# Shaping a minibinder for ribosomal protein S20

The target is 30S ribosomal protein S20 from Lactobacillus.

Target sequence: MAQSKEEHRIKNREAMRRKRAALREAAANGNKDAQETIKNYNARQNSLMNNKRKELIAKAKAGDKDAQEKLKAQRAKNALSLVYSYIKNKASLDELDELEFLAKNRLSYLEK

Starting binder: GPTLADILLVAEVLENPDDPEIVQKFQDEYGVTDPEDVKALMKVMISYVYPDYDDDEIEGFFL

Structure prediction before any mutation:
């Protein structure tokens, strides 16, 4: 019996999740082939996002109002993403201590 | 490399580079009065945070 189109899509998504989880586990355990595969996947995703943004920039420079609005909408999202990425990947212990202090002060203020 | 302070400043610029409070912050910090010079400084700071971006990509944050 043939699977429905939706059942096939669900099965494929689950299979892909399992493959990605296994890949991440192998990379965490030191498997160099897994580490290289993840690195190449991330590089490919970054390249695709950069190309899409470059297309929007070119259209906005040419006067495309829709592209201009899309770039404006992306700025706030980019700002938040930049801060989270820095905290996750680059912030020093001293910088993290400073952020924790500020967060605790803000929480104390809000709970008063 | 860029510090937390640099990251937070660039994040403010990305949200609204025309915000008078952000523009004034740059004027006070760097002693610059001409708004076009302020914009140039904003681009320098952005390029410090996004070192792989070319001039067109940086300009995109102002479009």
């Amino acid at each position: 019996m043939a699977q429905s189109k939706e059942e096939h899509r669900i099965k494929n998504r689950e299979a892909m999740r399992r493959k990605r989880a296994a890949l991440r586990e192998a990379a965490a355990n030191g498997n160099k082939d897994a580490q290289e595969t993840i690195k190449n996947y991330n590089a490919r995703q970054n390249s695709l996002m950069n190309n899409k943004r470059k297309e929007l920039i070119a259209k906005a420079k040419a006067g495309d109002k829709d592209a201009q609005e899309k770039l404006k909408a992306q700025r706030a999202k980019n700002a938040l993403s930049l801060v989270y990425s820095y905290i996750k990947n680059k912030a020093s212990l001293d910088e993290l201590d400073e952020l924790e202090f500020l967060a605790k002060n803000r929480l104390s203020y809000l709970e008063k | 490399g860029p510090t937390l302070a640099d990251i937070l400043l660039v994040a403010e610029v990305l949200e609204n580079p025309d915000d008078p409070e952000i523009v004034q912050k740059f004027q006070d910090e760097y002693g610059v009065t001409d708004p076009e010079d302020v914009k140039a400084l904003m681009k320098v700071m952005i390029s410090y945070v996004y070192p792989d971006y070319d001039d067109d990509e940086i300009e995109g944050f102002f479009l």

Every structure and every effect on binding here is computed, a plausible estimate rather than a measurement.

## The first helix and the binder's ends

Problem: Binder residues G1, at the N-terminus, and I22, in helix 2, make no steady contact with the target. What does G1->P + I22->V do?

Solution: Computed binding is about unchanged, so the starting design remains the parent, the best design so far, from which each mutant is made. Neither new residue engages the target, though binder E15 loses touch with target A79.

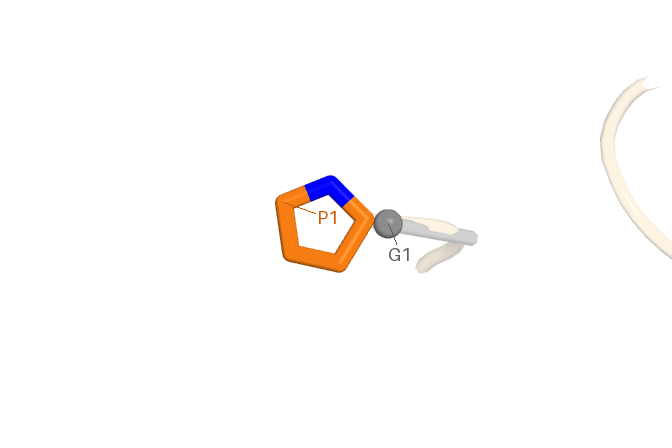
G1->P, with the old side chain gray and the new one orange; target residues, blue in other close-ups, are too distant to be drawn. Here and below, any dashes link polar atoms that lie close in one sampled model; the text follows the consensus of the predictions, so the two can differ.

Problem: In helix 1, binder L14 rests against target N78 and A79 and has a backbone hydrogen bond with R75, which F62 in the binder's tail grazes. What follows from L14->D + F62->E?

Solution: Predicted affinity decreases, and the mutant has no reliable placement on the target. Trading hydrophobic groups for acids may cost packing, though either swap could be responsible.

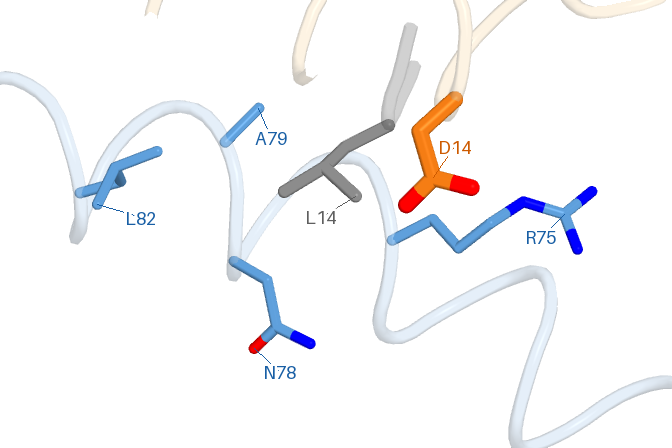
L14->D, overlaid on the parent's pose, near target R75, N78, A79 and L82.

Problem: Binder L4, in helix 1, nestles against target Y86, E95 and L99, with backbone hydrogen bonds to Y86 and E95. Farther along, binder A11 touches target A79. How does L4->D + A11->L fare?

Solution: It is predicted to bind worse, with no clear binding mode. Aspartate may be repelled by target E95, or leucine may crowd the spot that alanine fits.

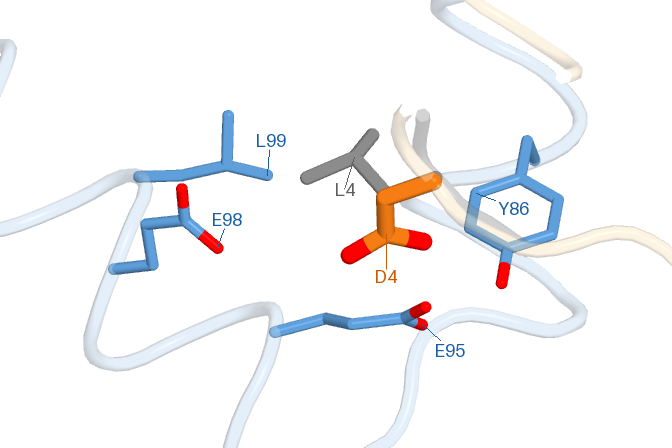
L4->D, overlaid on the parent's pose, near target Y86, E95, E98 and L99.

Problem: Binder D56, in helix 4, forms a salt bridge with target K61. What happens with D56->Q?

Solution: Computed binding goes down, and the pose becomes uncertain. Neutral glutamine cannot keep the charge pair, which probably helps hold helix 4 in this arrangement.

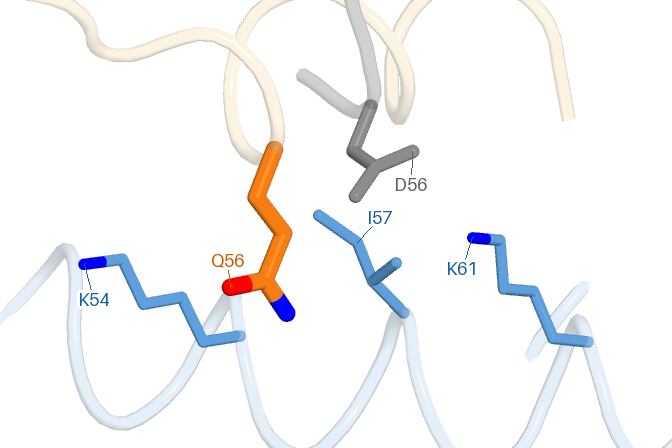
D56->Q beside target K54, I57 and K61.

Problem: Binder E15, in helix 1, lies against target A79. What comes of E15->D?

Solution: The mutant is predicted to bind worse and cannot be placed reliably. Aspartate keeps the charge but is one methylene shorter, so reach may matter, as may its weaker preference for helices.

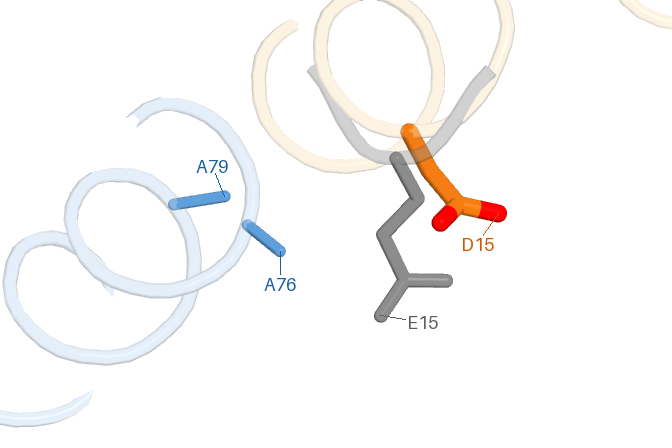
E15->D beside target A76 and A79.

## The fourth helix and the face of the first

Problem: In helix 4, binder G60 skims target R53, I57 and L71, while binder F61 leans on target R53 and has a backbone hydrogen bond with R75. What does G60->W + F61->D do?

Solution: Predicted affinity increases greatly, and this mutant becomes the parent. The binder adopts a different pose, yet neither new residue holds a steady target contact. Their contacts therefore do not explain the gain, and this mutant alone cannot divide the credit.

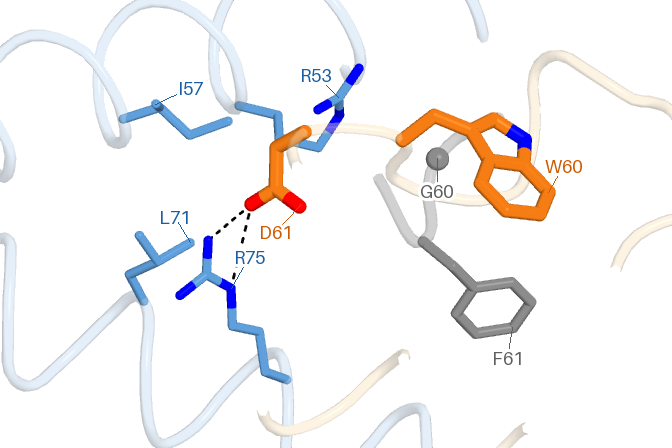
G60->W + F61->D, with the old binder overlaid on the new pose, near target R53, I57, L71 and R75.

Problem: On helix 1, binder L8 touches target V83 and binder A11 touches target A79. What about L8->D + A11->V?

Solution: Computed binding goes down sharply, leaving no dependable pose. A charge beside nonpolar V83 is probably costly, and branched valine may fit poorly against A79.

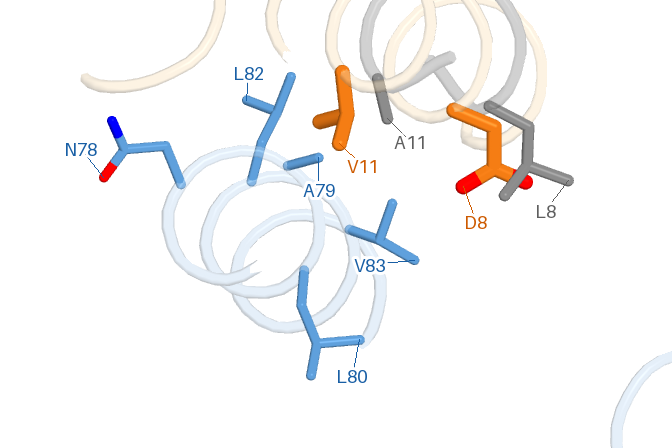
L8->D + A11->V, overlaid on the parent's pose, near target A79, L82 and V83.

Problem: Binder W60 has no steady partner on the target. How does W60->A fare?

Solution: It is predicted to bind far worse, and its placement is unclear. This single swap shows that tryptophan matters to the prediction, although the contacts do not say why. Perhaps its bulk helps organize the end of helix 4.

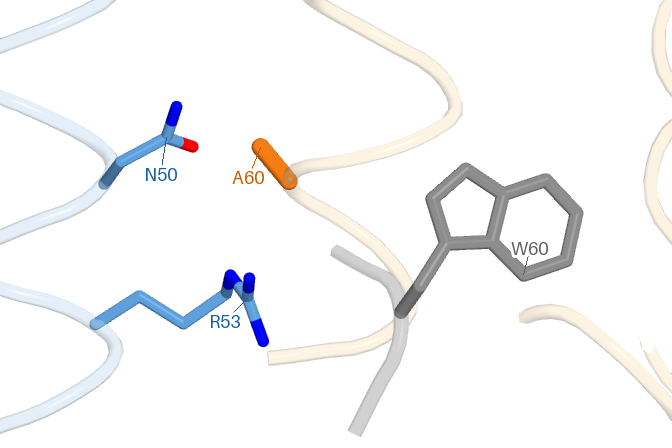
W60->A, overlaid on the parent's pose, near target N50 and R53.

Problem: In helix 4, binder E59 just brushes target R53, and binder D61 has no lasting contact. What follows from E59->D + D61->F?

Solution: Predicted affinity decreases steeply, with no trustworthy pose. Shortening one acid and removing another may unsettle this helix near the target's arginines, but the effects cannot be separated here.

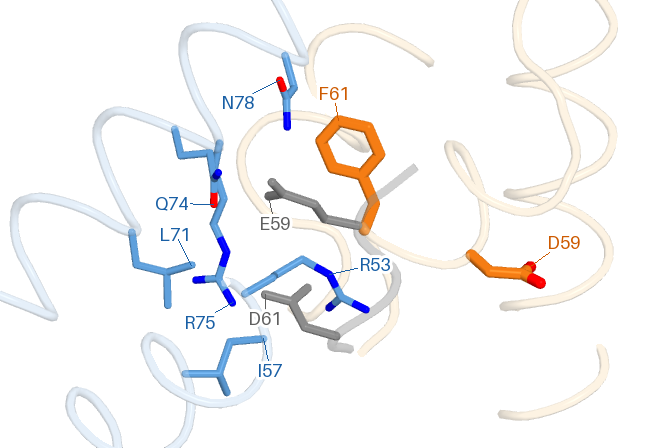
E59->D + D61->F, overlaid on the parent's pose, near target R53, I57, R75 and N78.

Problem: Binder L14 now only grazes target R75 and L82, and binder D54, in the loop before helix 4, has no steady contact. What does L14->E + D54->N do?

Solution: The mutant is predicted to bind much worse and finds no settled position. Such sparse contacts explain little, though leucine might support the binder's own fold.

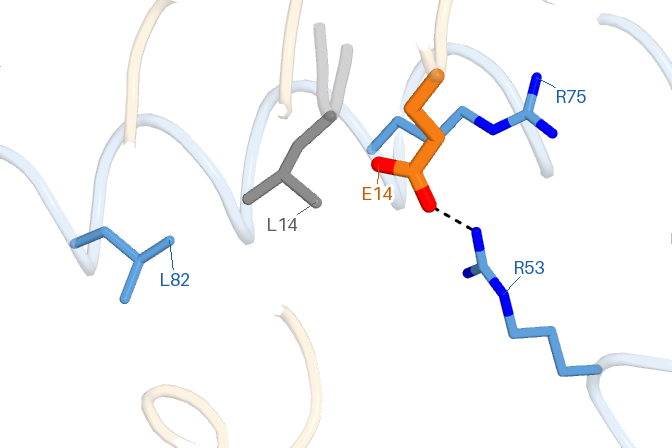
L14->E beside target R53, R75 and L82.

Problem: The parent still carries D61, without a steady target contact. What happens with D61->F alone?

Solution: Computed binding goes down a long way, and no reliable pose emerges. The swap is thus harmful in this parent even with binder E59 intact. Aspartate might suit the nearby positive charge in this particular pose, but no direct contact confirms that.

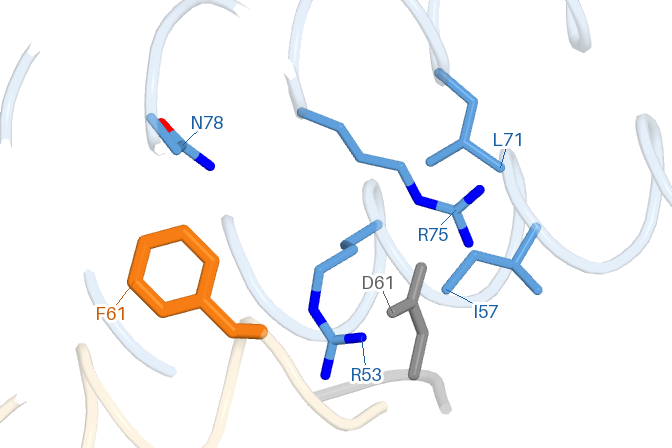
D61->F, overlaid on the parent's pose, near target R53, I57, L71, R75 and N78.

Problem: Neither W60 nor D61 of the binder steadily touches the target. What comes of W60->E + D61->F, which moves the acid one position earlier?

Solution: There is a large decrease in predicted affinity, and the placement is uncertain. Glutamate at 60 apparently cannot make up for losing two residues that each matter in this parent.

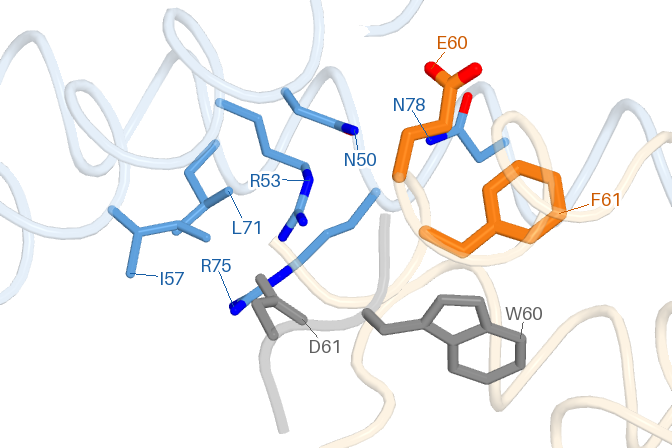
W60->E + D61->F, overlaid on the parent's pose, near target N50, R53, R75 and N78.

## The patches around target Y86 and R53

Problem: Binder L4 still sits against target Y86, E95 and L99 with its backbone hydrogen bonds, while binder L14 lightly meets target R75 and L82. How does L4->Y + L14->I fare?

Solution: It is predicted to bind far worse, without a convincing pose. Tyrosine may be too large for this patch, although the swap at 14 could also contribute.

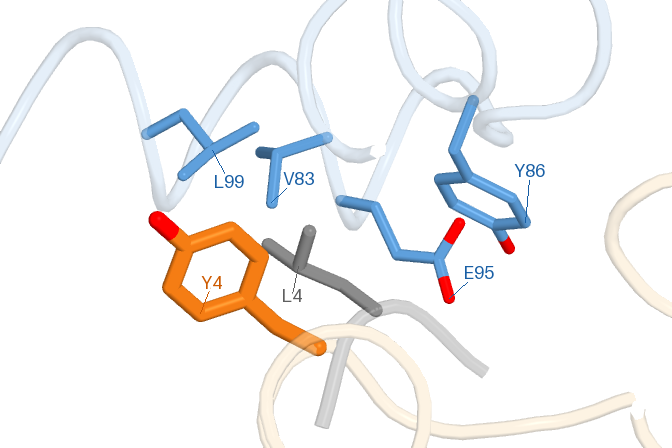
L4->Y beside target V83, Y86, E95 and L99.

Problem: Binder L4 has those same contacts, and binder D56 has no steady partner in the parent's pose. What about L4->I + D56->I?

Solution: Computed binding goes up, making this mutant the parent. I4 keeps leucine's contacts, the pose shifts, and binder I7 gains contact with target V83, while I56 makes no steady contact. Isoleucine at 4 may seat helix 1 better, and the acid at 56 may be dispensable now that its salt bridge is gone. Neither swap can be credited alone.

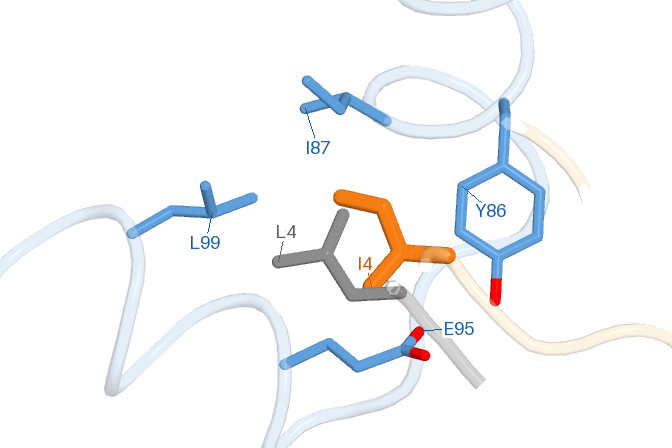
L4->I beside target Y86, I87, E95 and L99.

Problem: Binder Y48, in helix 3, lies against target Y86 and K90, and binder E57, in helix 4, against target M49 and R53. What does Y48->E + E57->D do?

Solution: Predicted affinity decreases. In a shifted pose, E48 only grazes target K90 and D57 only grazes target N50. Binder V49 gains a backbone hydrogen bond with target S85, but the packing lost with the smaller side chains probably outweighs it.

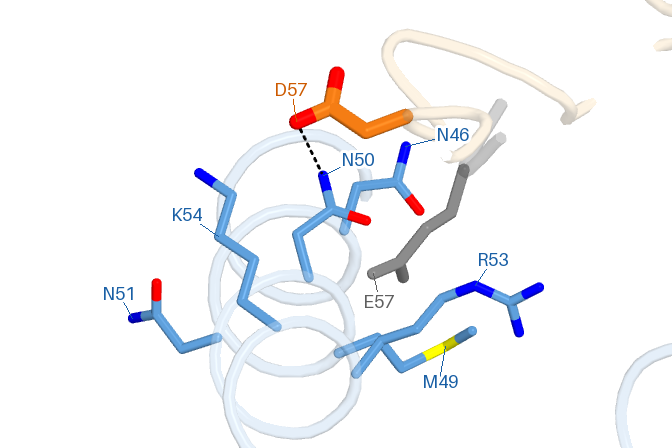
E57->D beside target M49, N50, R53 and K54.

Problem: In the parent carrying I4 and I56, binder D61 has no steady target contact. What happens with D61->F?

Solution: The mutant is predicted to bind better and becomes the parent. The pose shifts and F61 settles against target N78. Backbone hydrogen bonds join binder W60 to target N78 and binder F62 to target R53, which binder L63 now also touches. In exchange, binder Y50 loses its hydrogen bond to the backbone of target L82, and binder E59 loses its contact with target I57 and its salt bridge with R75. Since the same swap is harmful before L4->I + D56->I, that pair probably positions the binder so that the ring can be accommodated.

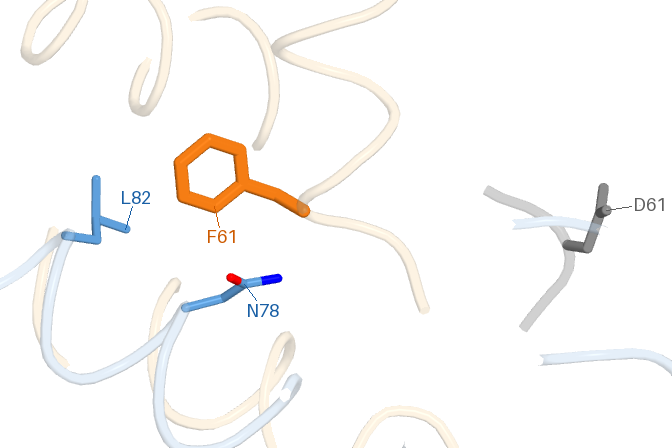
D61->F, with the old binder overlaid on the new pose, near target N78 and L82.

Problem: Binder I4 touches target Y86, I87, E95 and L99 and retains its backbone hydrogen bonds. Binder W60 rests on target M49 and R53, besides bonding to N78. What follows from I4->L + W60->A?

Solution: Computed binding goes down heavily, and the pose is no longer well defined. Losing tryptophan is the likelier cause, since earlier parents tolerate leucine at 4 and W60->A is harmful alone in one of them.

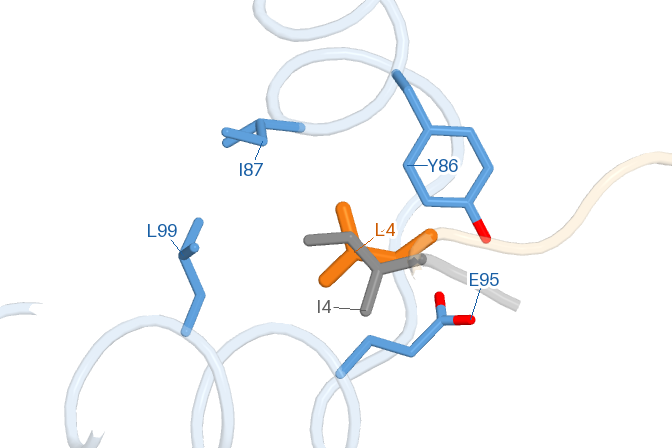
I4->L beside target Y86, I87, E95 and L99.

## The whole interface

The best design carries L4->I + D56->I + G60->W, with position 61 back at its original phenylalanine. It is predicted to bind far better than the start, with a confidently modelled interface.

Final binder: GPTIADILLVAEVLENPDDPEIVQKFQDEYGVTDPEDVKALMKVMISYVYPDYDDIEIEWFFL

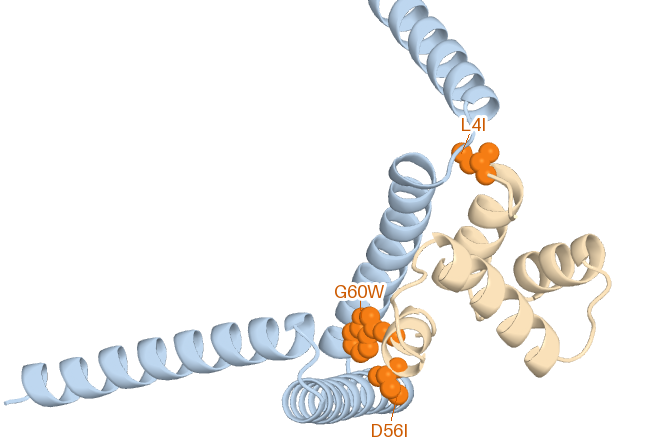
The final complex, with the target pale blue, the binder pale orange and side chains that differ from the start as orange spheres.

The predictions favor a nonpolar binder face along target A79, L82, V83 and Y86. Binder I7, L8, V10 and a small A11 supply it, joined by I46 and V49, while a branched aliphatic residue at 4 reaches target I87 and L99. Tyrosines complete this patch: binder Y48 lies against target Y86 and K90, and binder Y50 hydrogen bonds to target S81 and S85.

Around target M49, R53 and N78, the predictions favor tryptophan at binder position 60, with phenylalanine at 61 once I4 and I56 are also present. Acids meet the target's arginines, binder D18 pairing with R75 and binder E59 with R53.

They disfavor alanine at binder position 60 and, in the starting design, a shorter acid at 15. Paired swaps argue more tentatively against acids at 4, 8, 14 and 48, tyrosine at 4, larger residues at 11 and a shorter one at 57. Preferences at 56 and 61 appear to depend on the pose, so avoid assuming that they hold after the binder shifts.